# Minibinder mutations at the interface with a Phd/YefM antitoxin

The target was a type II toxin-antitoxin system Phd/YefM family antitoxin from Deinococcus.

Target sequence: MTTKLRSSSRKETTPTLSASEARSNFNDLVNRVQYGGERVTVTRQGKPAAVMISVADLELLERLEDRLWGDLALERLEEEKRSGTARIDWQDLKRDLGL

Starting minibinder: SIEREAAAFARRLRRASETKSPEELLRMVVEFVDEHGGDAGEPVLIVLGESNPRLKEQLVDAVRAARQ

Here is the predicted structure of the unmutated complex.
Amino acid sequence: MTTKLRSSSRKETTPTLSASEARSNFNDLVNRVQYGGERVTVTRQGKPAAVMISVADLELLERLEDRLWGDLALERLEEEKRSGTARIDWQDLKRDLGL
Amino acid sequence: SIEREAAAFARRLRRASETKSPEELLRMVVEFVDEHGGDAGEPVLIVLGESNPRLKEQLVDAVRAARQ
Repeated sequence: MTTKLRSSSRKETTPTLSASEARSNFNDLVNRVQYGGERVTVTRQGKPAAVMISVADLELLERLEDRLWGDLALERLEEEKRSGTARIDWQDLKRDLGL
Repeated sequence: SIEREAAAFARRLRRASETKSPEELLRMVVEFVDEHGGDAGEPVLIVLGESNPRLKEQLVDAVRAARQ
């Protein structure tokens, strides 16, 4: 069993690997992210460059983004109703396209 | 809500734009509106205006081309 001293010393930060470490240990990296729930930062020349997250984490992020953009759209639509802004007639467009 | 569904749809349009023409994307929007009702297209355009303005421009241009 290998000691994970780097992980222990970074209890308050995300796990981090250099690009060369990530390349050399790619299968372990994927397992840590997929099964261990880790979010692993990959560095290049000592600077954060990317973060590997699970498919589940990406799906969560997309749901949160959809909520935020949906809330914005609701706010903007209320503003447009008050202003009377011209809109596309989608039913006329559907007929014009032969759909 | 329809606004959240429109946001998810806008994300799908962005991915589809990598391989599909503006005309194909416009057909996708018309189908979305047909499925969800007459106001559904506006939240899609609002989301695109904030999240992907270039794609919004391409769709608006496709609408103009279809009406000429």

Every structure and every effect on binding described here was predicted by computer, and none was measured.

## Helix 3 and its neighbours

The first mutant, V30T, E42D and P43V, scored level with the starting design, which remained the template, the best design so far. In the binder, Thr30 kept valine's contacts with target Lys94 and Leu99. The shorter Asp42 escaped the like charge of target Glu80 and formed a salt bridge with target Arg87, but Val43 only grazed the target's Leu77, against which proline had rested. Gains and losses may have cancelled.

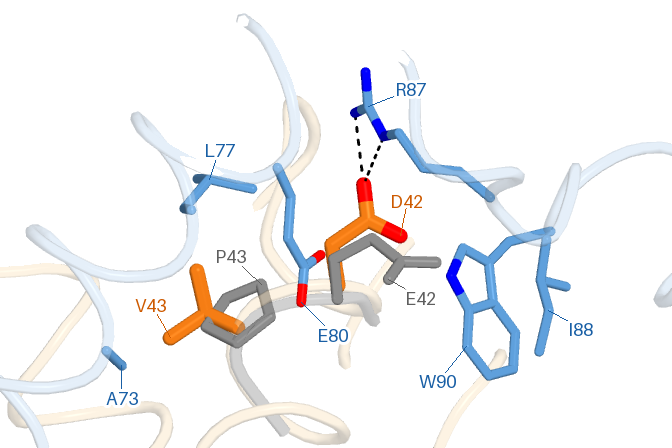
E42D and P43V near target Leu77, Glu80 and Arg87, with old side chains in gray, new ones in orange and target residues in blue. Throughout, dashed lines are the polar contacts of just the one model drawn; the description keeps to bonds found in a majority of the models.

E42F, I46P and G49K together scored far below the template. Binder Ile46 had lain against target Ala73, Arg76 and Leu77, and Glu42 against target Arg87, while Gly49 had no steady partner. The mutant could not be placed reliably, so its contacts were unknown. Proline lacks a backbone NH and may have disrupted helix 3, though three simultaneous mutations left the cause open.

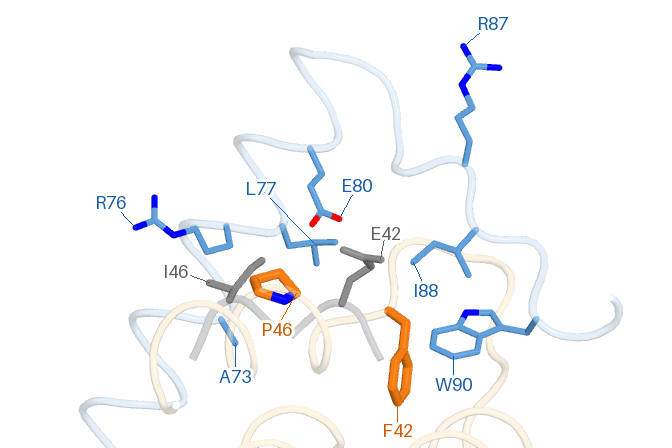
I46P and E42F beside target Ala73, Arg76, Leu77 and Arg87.

## Helix 1 and the target's acidic patch

The mutant carrying E3Q, R11W and L26Y fell far below the template, with no dependable binding mode. Binder Arg11 had formed salt bridges with target Glu62 and Asp66, which tryptophan cannot do. The other two mutations altered the contacts of binder Glu3 with target Gly70, Ala73 and Leu74, and of binder Leu26 with target Leu93 and Leu97.

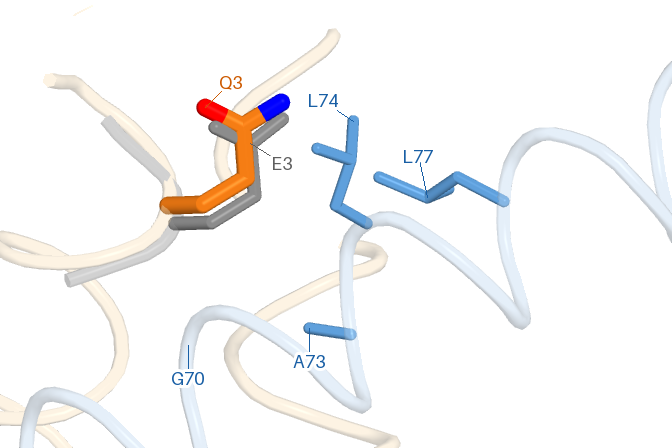
E3Q, overlaid on the template's pose, near target Gly70, Ala73 and Leu74.

A8L with R11K also scored far below the template, and its placement was uncertain. Lysine kept the positive charge but lacked arginine's broad guanidinium group, which may be needed to engage two carboxylates. Alternatively, leucine may have crowded target Asp66, which binder Ala8 had just brushed.

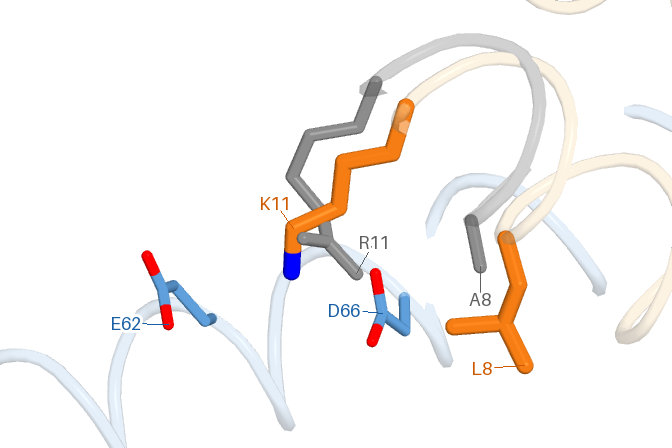
R11K and A8L facing target Glu62 and Asp66.

Combining A7R, G41Y and E50M gave a score far below the template's. Binder Ala7 had sat against target Asp66 and Trp69, and Gly41 at the edge of target Trp90, so large replacements risked clashes. Methionine could not reproduce the salt bridge from binder Glu50 to target Arg76. Without a trustworthy complex, these explanations could not be separated.

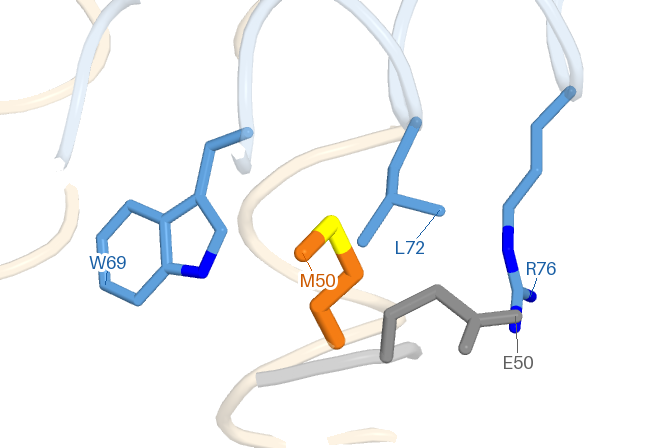
E50M beside target Trp69, Leu72 and Arg76.

E3N and R11N scored below the template and left the binder's position unresolved. Both shortened a side chain and removed its charge. Asparagine at binder position 11 could not form salt bridges with target Glu62 and Asp66, and at position 3 it may have fallen short of target Leu74.

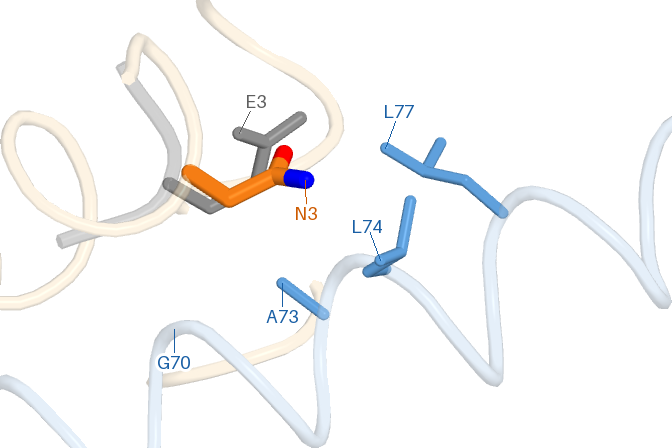
E3N near target Gly70, Ala73 and Leu74.

With A7Y and G41E, the score dropped far below the template's, and no convincing complex emerged. The same two small binder residues had again been enlarged, this time with Glu50 intact. That suggested limited room at one or both sites, beside target Trp69 and Trp90 respectively.

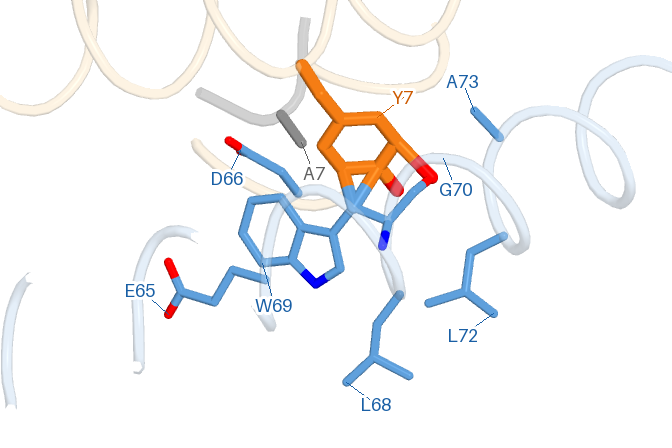
A7Y among target Asp66, Trp69 and Gly70.

## Around the target's two tryptophans

The E3D, E42D and L45F mutant scored below the template and could not be positioned with confidence. Because E42D had already appeared in a neutral mutant, the other mutations were the likelier causes. Aspartate shortened the binder's reach toward target Leu74, and a rigid phenyl ring may have fitted target Trp90 less well than binder Leu45 had.

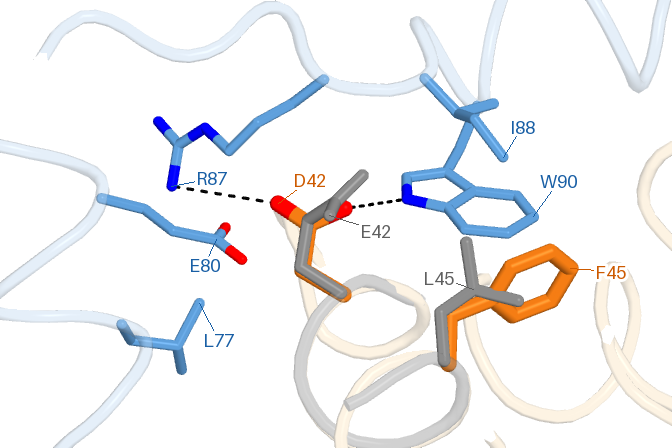
E42D and L45F near target Arg87, Ile88 and Trp90.

Pairing L26M with S51L put the mutant far below the template, with an unreliable pose. Methionine was a fairly conservative substitute for binder Leu26 against target Leu93 and Leu97. The larger change was at binder Ser51, which had touched target Trp69 and where leucine may have been too bulky.

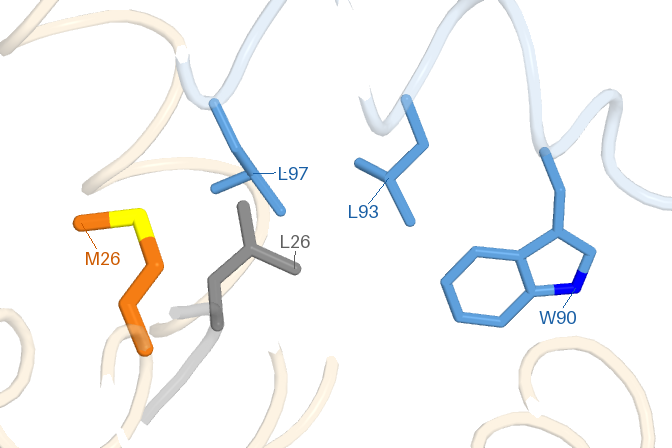
L26M beside target Trp90, Leu93 and Leu97.

R4A and V63Y yielded a score below the template's. Binder Arg4 had been in a mixed environment, bridging to target Asp71 while lying close to the like-charged target Arg67, and alanine could make neither interaction. Tyrosine added bulk where binder Val63 had met target Leu93. The modelled complex was too uncertain to show which mattered.

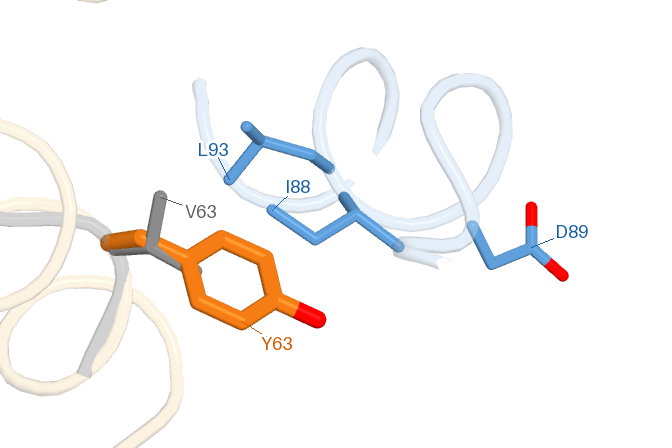
V63Y near target Ile88, Asp89 and Leu93.

On its own, I46E scored far below the template and left no credible binding mode. Binder Ile46 had covered target Ala73, Leu77 and part of Arg76. Burying a carboxylate on such a surface costs its hydration, and the nearby arginine apparently did not compensate. This single mutation pointed to a need for hydrophobic packing at position 46.

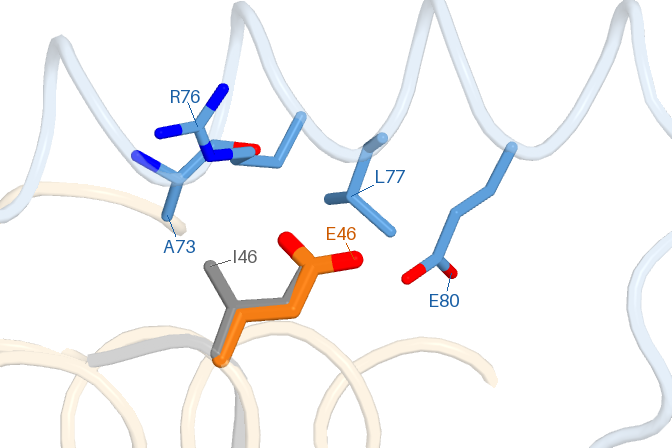
I46E, overlaid on the template's pose, against target Ala73, Arg76, Leu77 and Glu80.

A score far below the template's followed from D34T and L45Q, and the binder's placement was doubtful. Threonine could not maintain the salt bridge from binder Asp34 to target Lys94. Glutamine put a polar amide where binder Leu45 had met the ring of target Trp90. Either loss could have loosened the predicted hold on this end of the target.

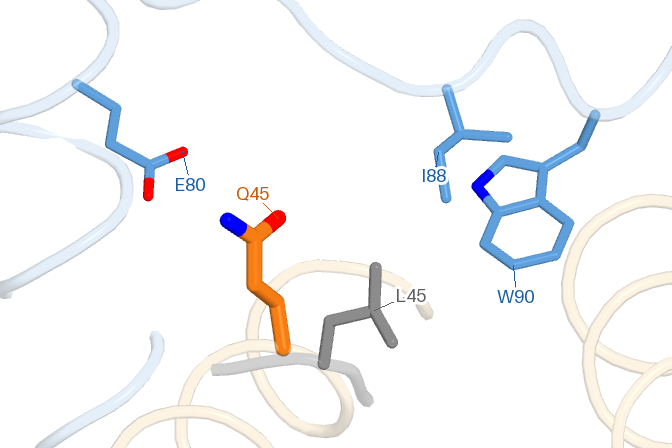
L45Q, overlaid on the template's pose, near target Ile88 and Trp90.

## Charged edges and the hydrophobic centre

R11H with D39Q scored far below the template, again without a well-defined complex. Binder Asp39 had made only marginal contact with target Arg87, whereas the short, mostly neutral histidine was a poor substitute for Arg11 between target Glu62 and Asp66. All four mutants lacking binder Arg11 had lost ground, which suggested that it mattered, although each carried other mutations.

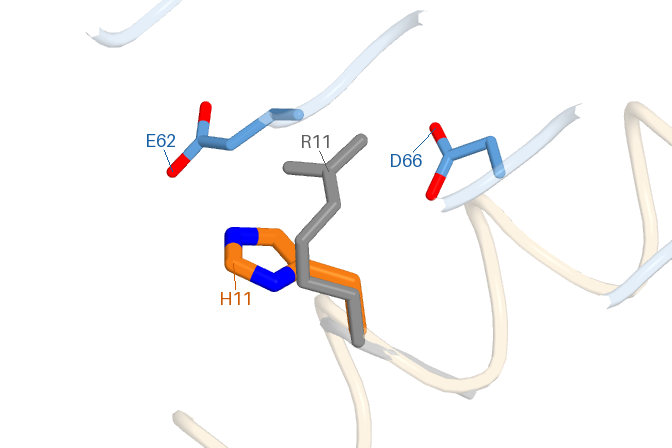
R11H, overlaid on the template's pose, facing target Glu62 and Asp66.

V33A and S51T scored above the template, and this mutant took its place. Binder Ala33 still touched target Trp90, and Thr51 still touched target Trp69. Binder Glu42 gained a hydrogen bond to target Trp90, while binder Ala66 lost contact with target Leu97. The smaller alanine may have let Trp90 settle differently, and threonine's extra methyl may have suited Trp69 without leucine's bulk. Neither mutation was tested alone.

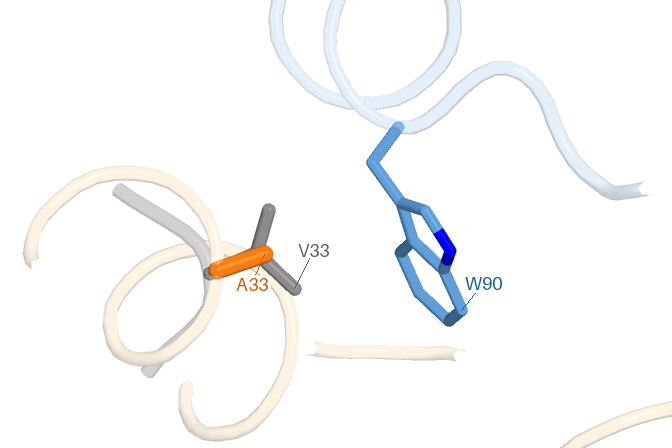
V33A next to target Trp90.

Adding G38Q, E42D and P43D sent the score far below the new template's, and the pose became uncertain. Binder Gly38 had skirted target Trp90, perhaps leaving little space for glutamine. Asp43 placed a charge where proline had met the hydrophobic target Leu77. Binder Glu42 had hydrogen bonded to target Trp90 and the backbone of Ile88, so shortening it could also have contributed.

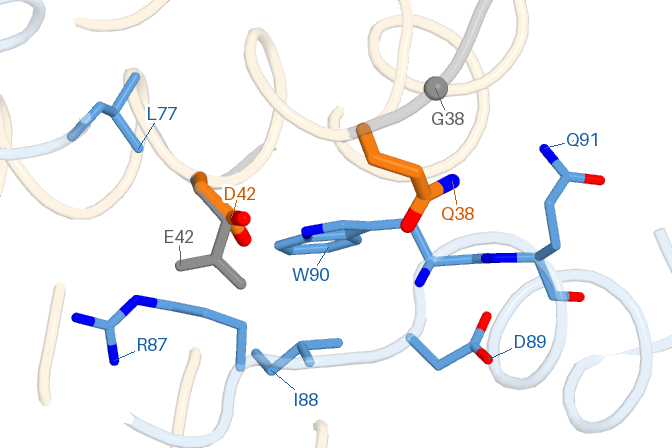
E42D and G38Q, overlaid on the template's pose, near target Arg87, Ile88 and Trp90.

The combination of R4E, E42D and V47I scored above the template and became the next one. Binder Glu4 turned a repulsion with target Arg67 into a salt bridge, giving up the bridge to target Asp71. Binder Asp42 kept the hydrogen bond to target Trp90 and traded the one to the Ile88 backbone for a salt bridge with Arg87. Binder Ile47 reached target Ala73 as well as Trp69, although binder Ala7 lost touch with Trp69. Better charge pairing and fuller packing were both plausible sources of the gain.

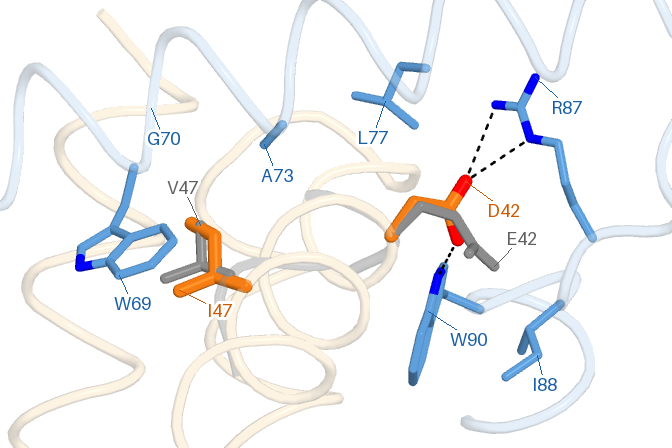
E42D and V47I with target Trp69, Ala73, Arg87 and Trp90.

P43M alone scored above that template and was carried forward. Proline had touched only target Leu77, whereas methionine spread across target Ala73, Leu74 and Leu77. A long, flexible, nonpolar side chain seemed to suit this patch, consistent with the earlier mutants bearing short valine or charged aspartate. Elsewhere, the backbone of binder Gly38 gained a hydrogen bond to target Trp90 and binder Ala7 returned to target Trp69. These came with a few lost contacts, including that of binder Leu26 with target Leu93, and a closer approach of binder Glu3 to the like-charged target Asp71.

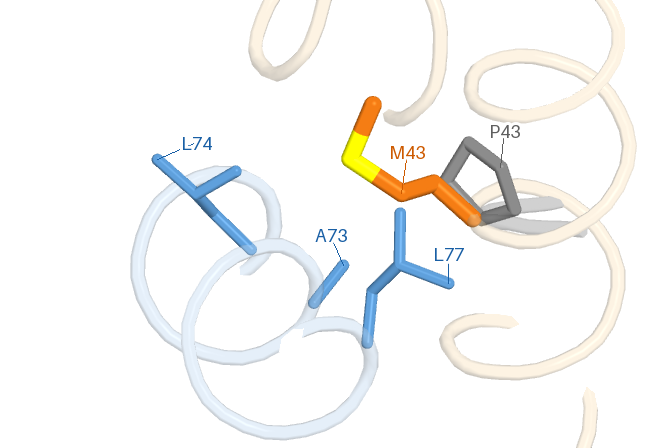
P43M against target Ala73, Leu74 and Leu77.

G41V scored below the template, which was retained. Valine made fuller contact with target Trp90 than glycine had, and binder Arg67 gained a hydrogen bond to the backbone of target Asp89. However, binder Val30 lost target Trp90, Ala7 lost target Trp69, and Asp34 lost its hydrogen bond to target Gln91. The added side chain probably nudged the target out of its seat, as tyrosine and glutamate may also have done here. A new local contact did not guarantee a better interface.

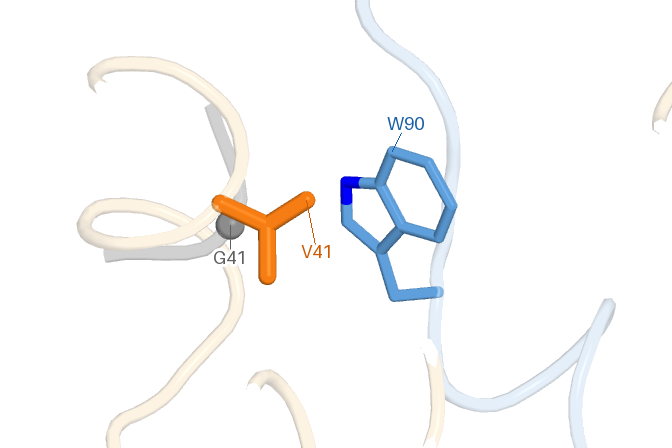
G41V next to target Trp90.

## The whole interface

The best design carried R4E, V33A, E42D, P43M, V47I and S51T. It scored far above the starting design, and its interface was predicted with confidence.

Final minibinder: SIEEEAAAFARRLRRASETKSPEELLRMVVEFADEHGGDAGDMVLIILGETNPRLKEQLVDAVRAARQ

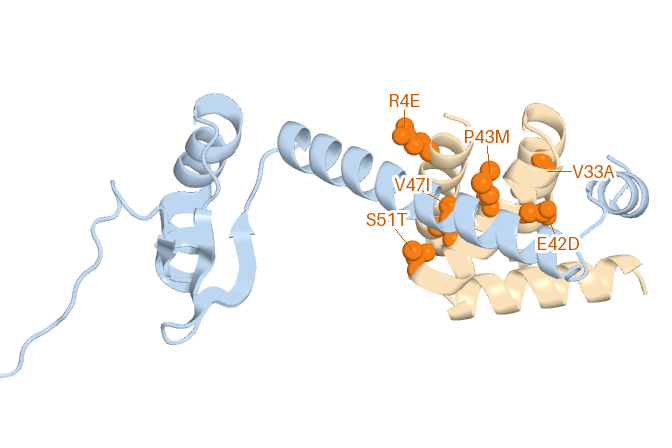
The final complex, with the target in pale blue, the binder in pale orange and side chains differing from the start as orange spheres.

The predictions favored a hydrophobic centre on binder helix 3, with Met43, Ile46 and Ile47 covering the target's Trp69, Ala73, Leu74 and Leu77, and a modest Thr51 beside Trp69. Target Trp90 was surrounded by binder Val29, Val30, Ala33 and Leu45, with hydrogen bonds from Asp42 and the Gly38 backbone. Binder Leu26, Val63 and Ala66 supplied nonpolar contacts to target Leu93 and Leu97.

Around this centre, the predictions favored complementary charges. Binder Arg11 and Arg15 faced the target's acidic patch at Glu62 and Asp66, while binder Glu4, Asp34, Asp42 and Glu50 paired with target Arg67, Lys94, Arg87 and Arg76 respectively.

The clearest things to avoid, each shown by a single mutation, were an acidic residue at binder position 46 and added bulk at Gly41. More tentatively, since the evidence came from combined mutations, the predictions argued against replacing binder Arg11 or Leu45, putting a charge at position 43 or proline at 46, and placing large side chains at positions 7, 38 and 51.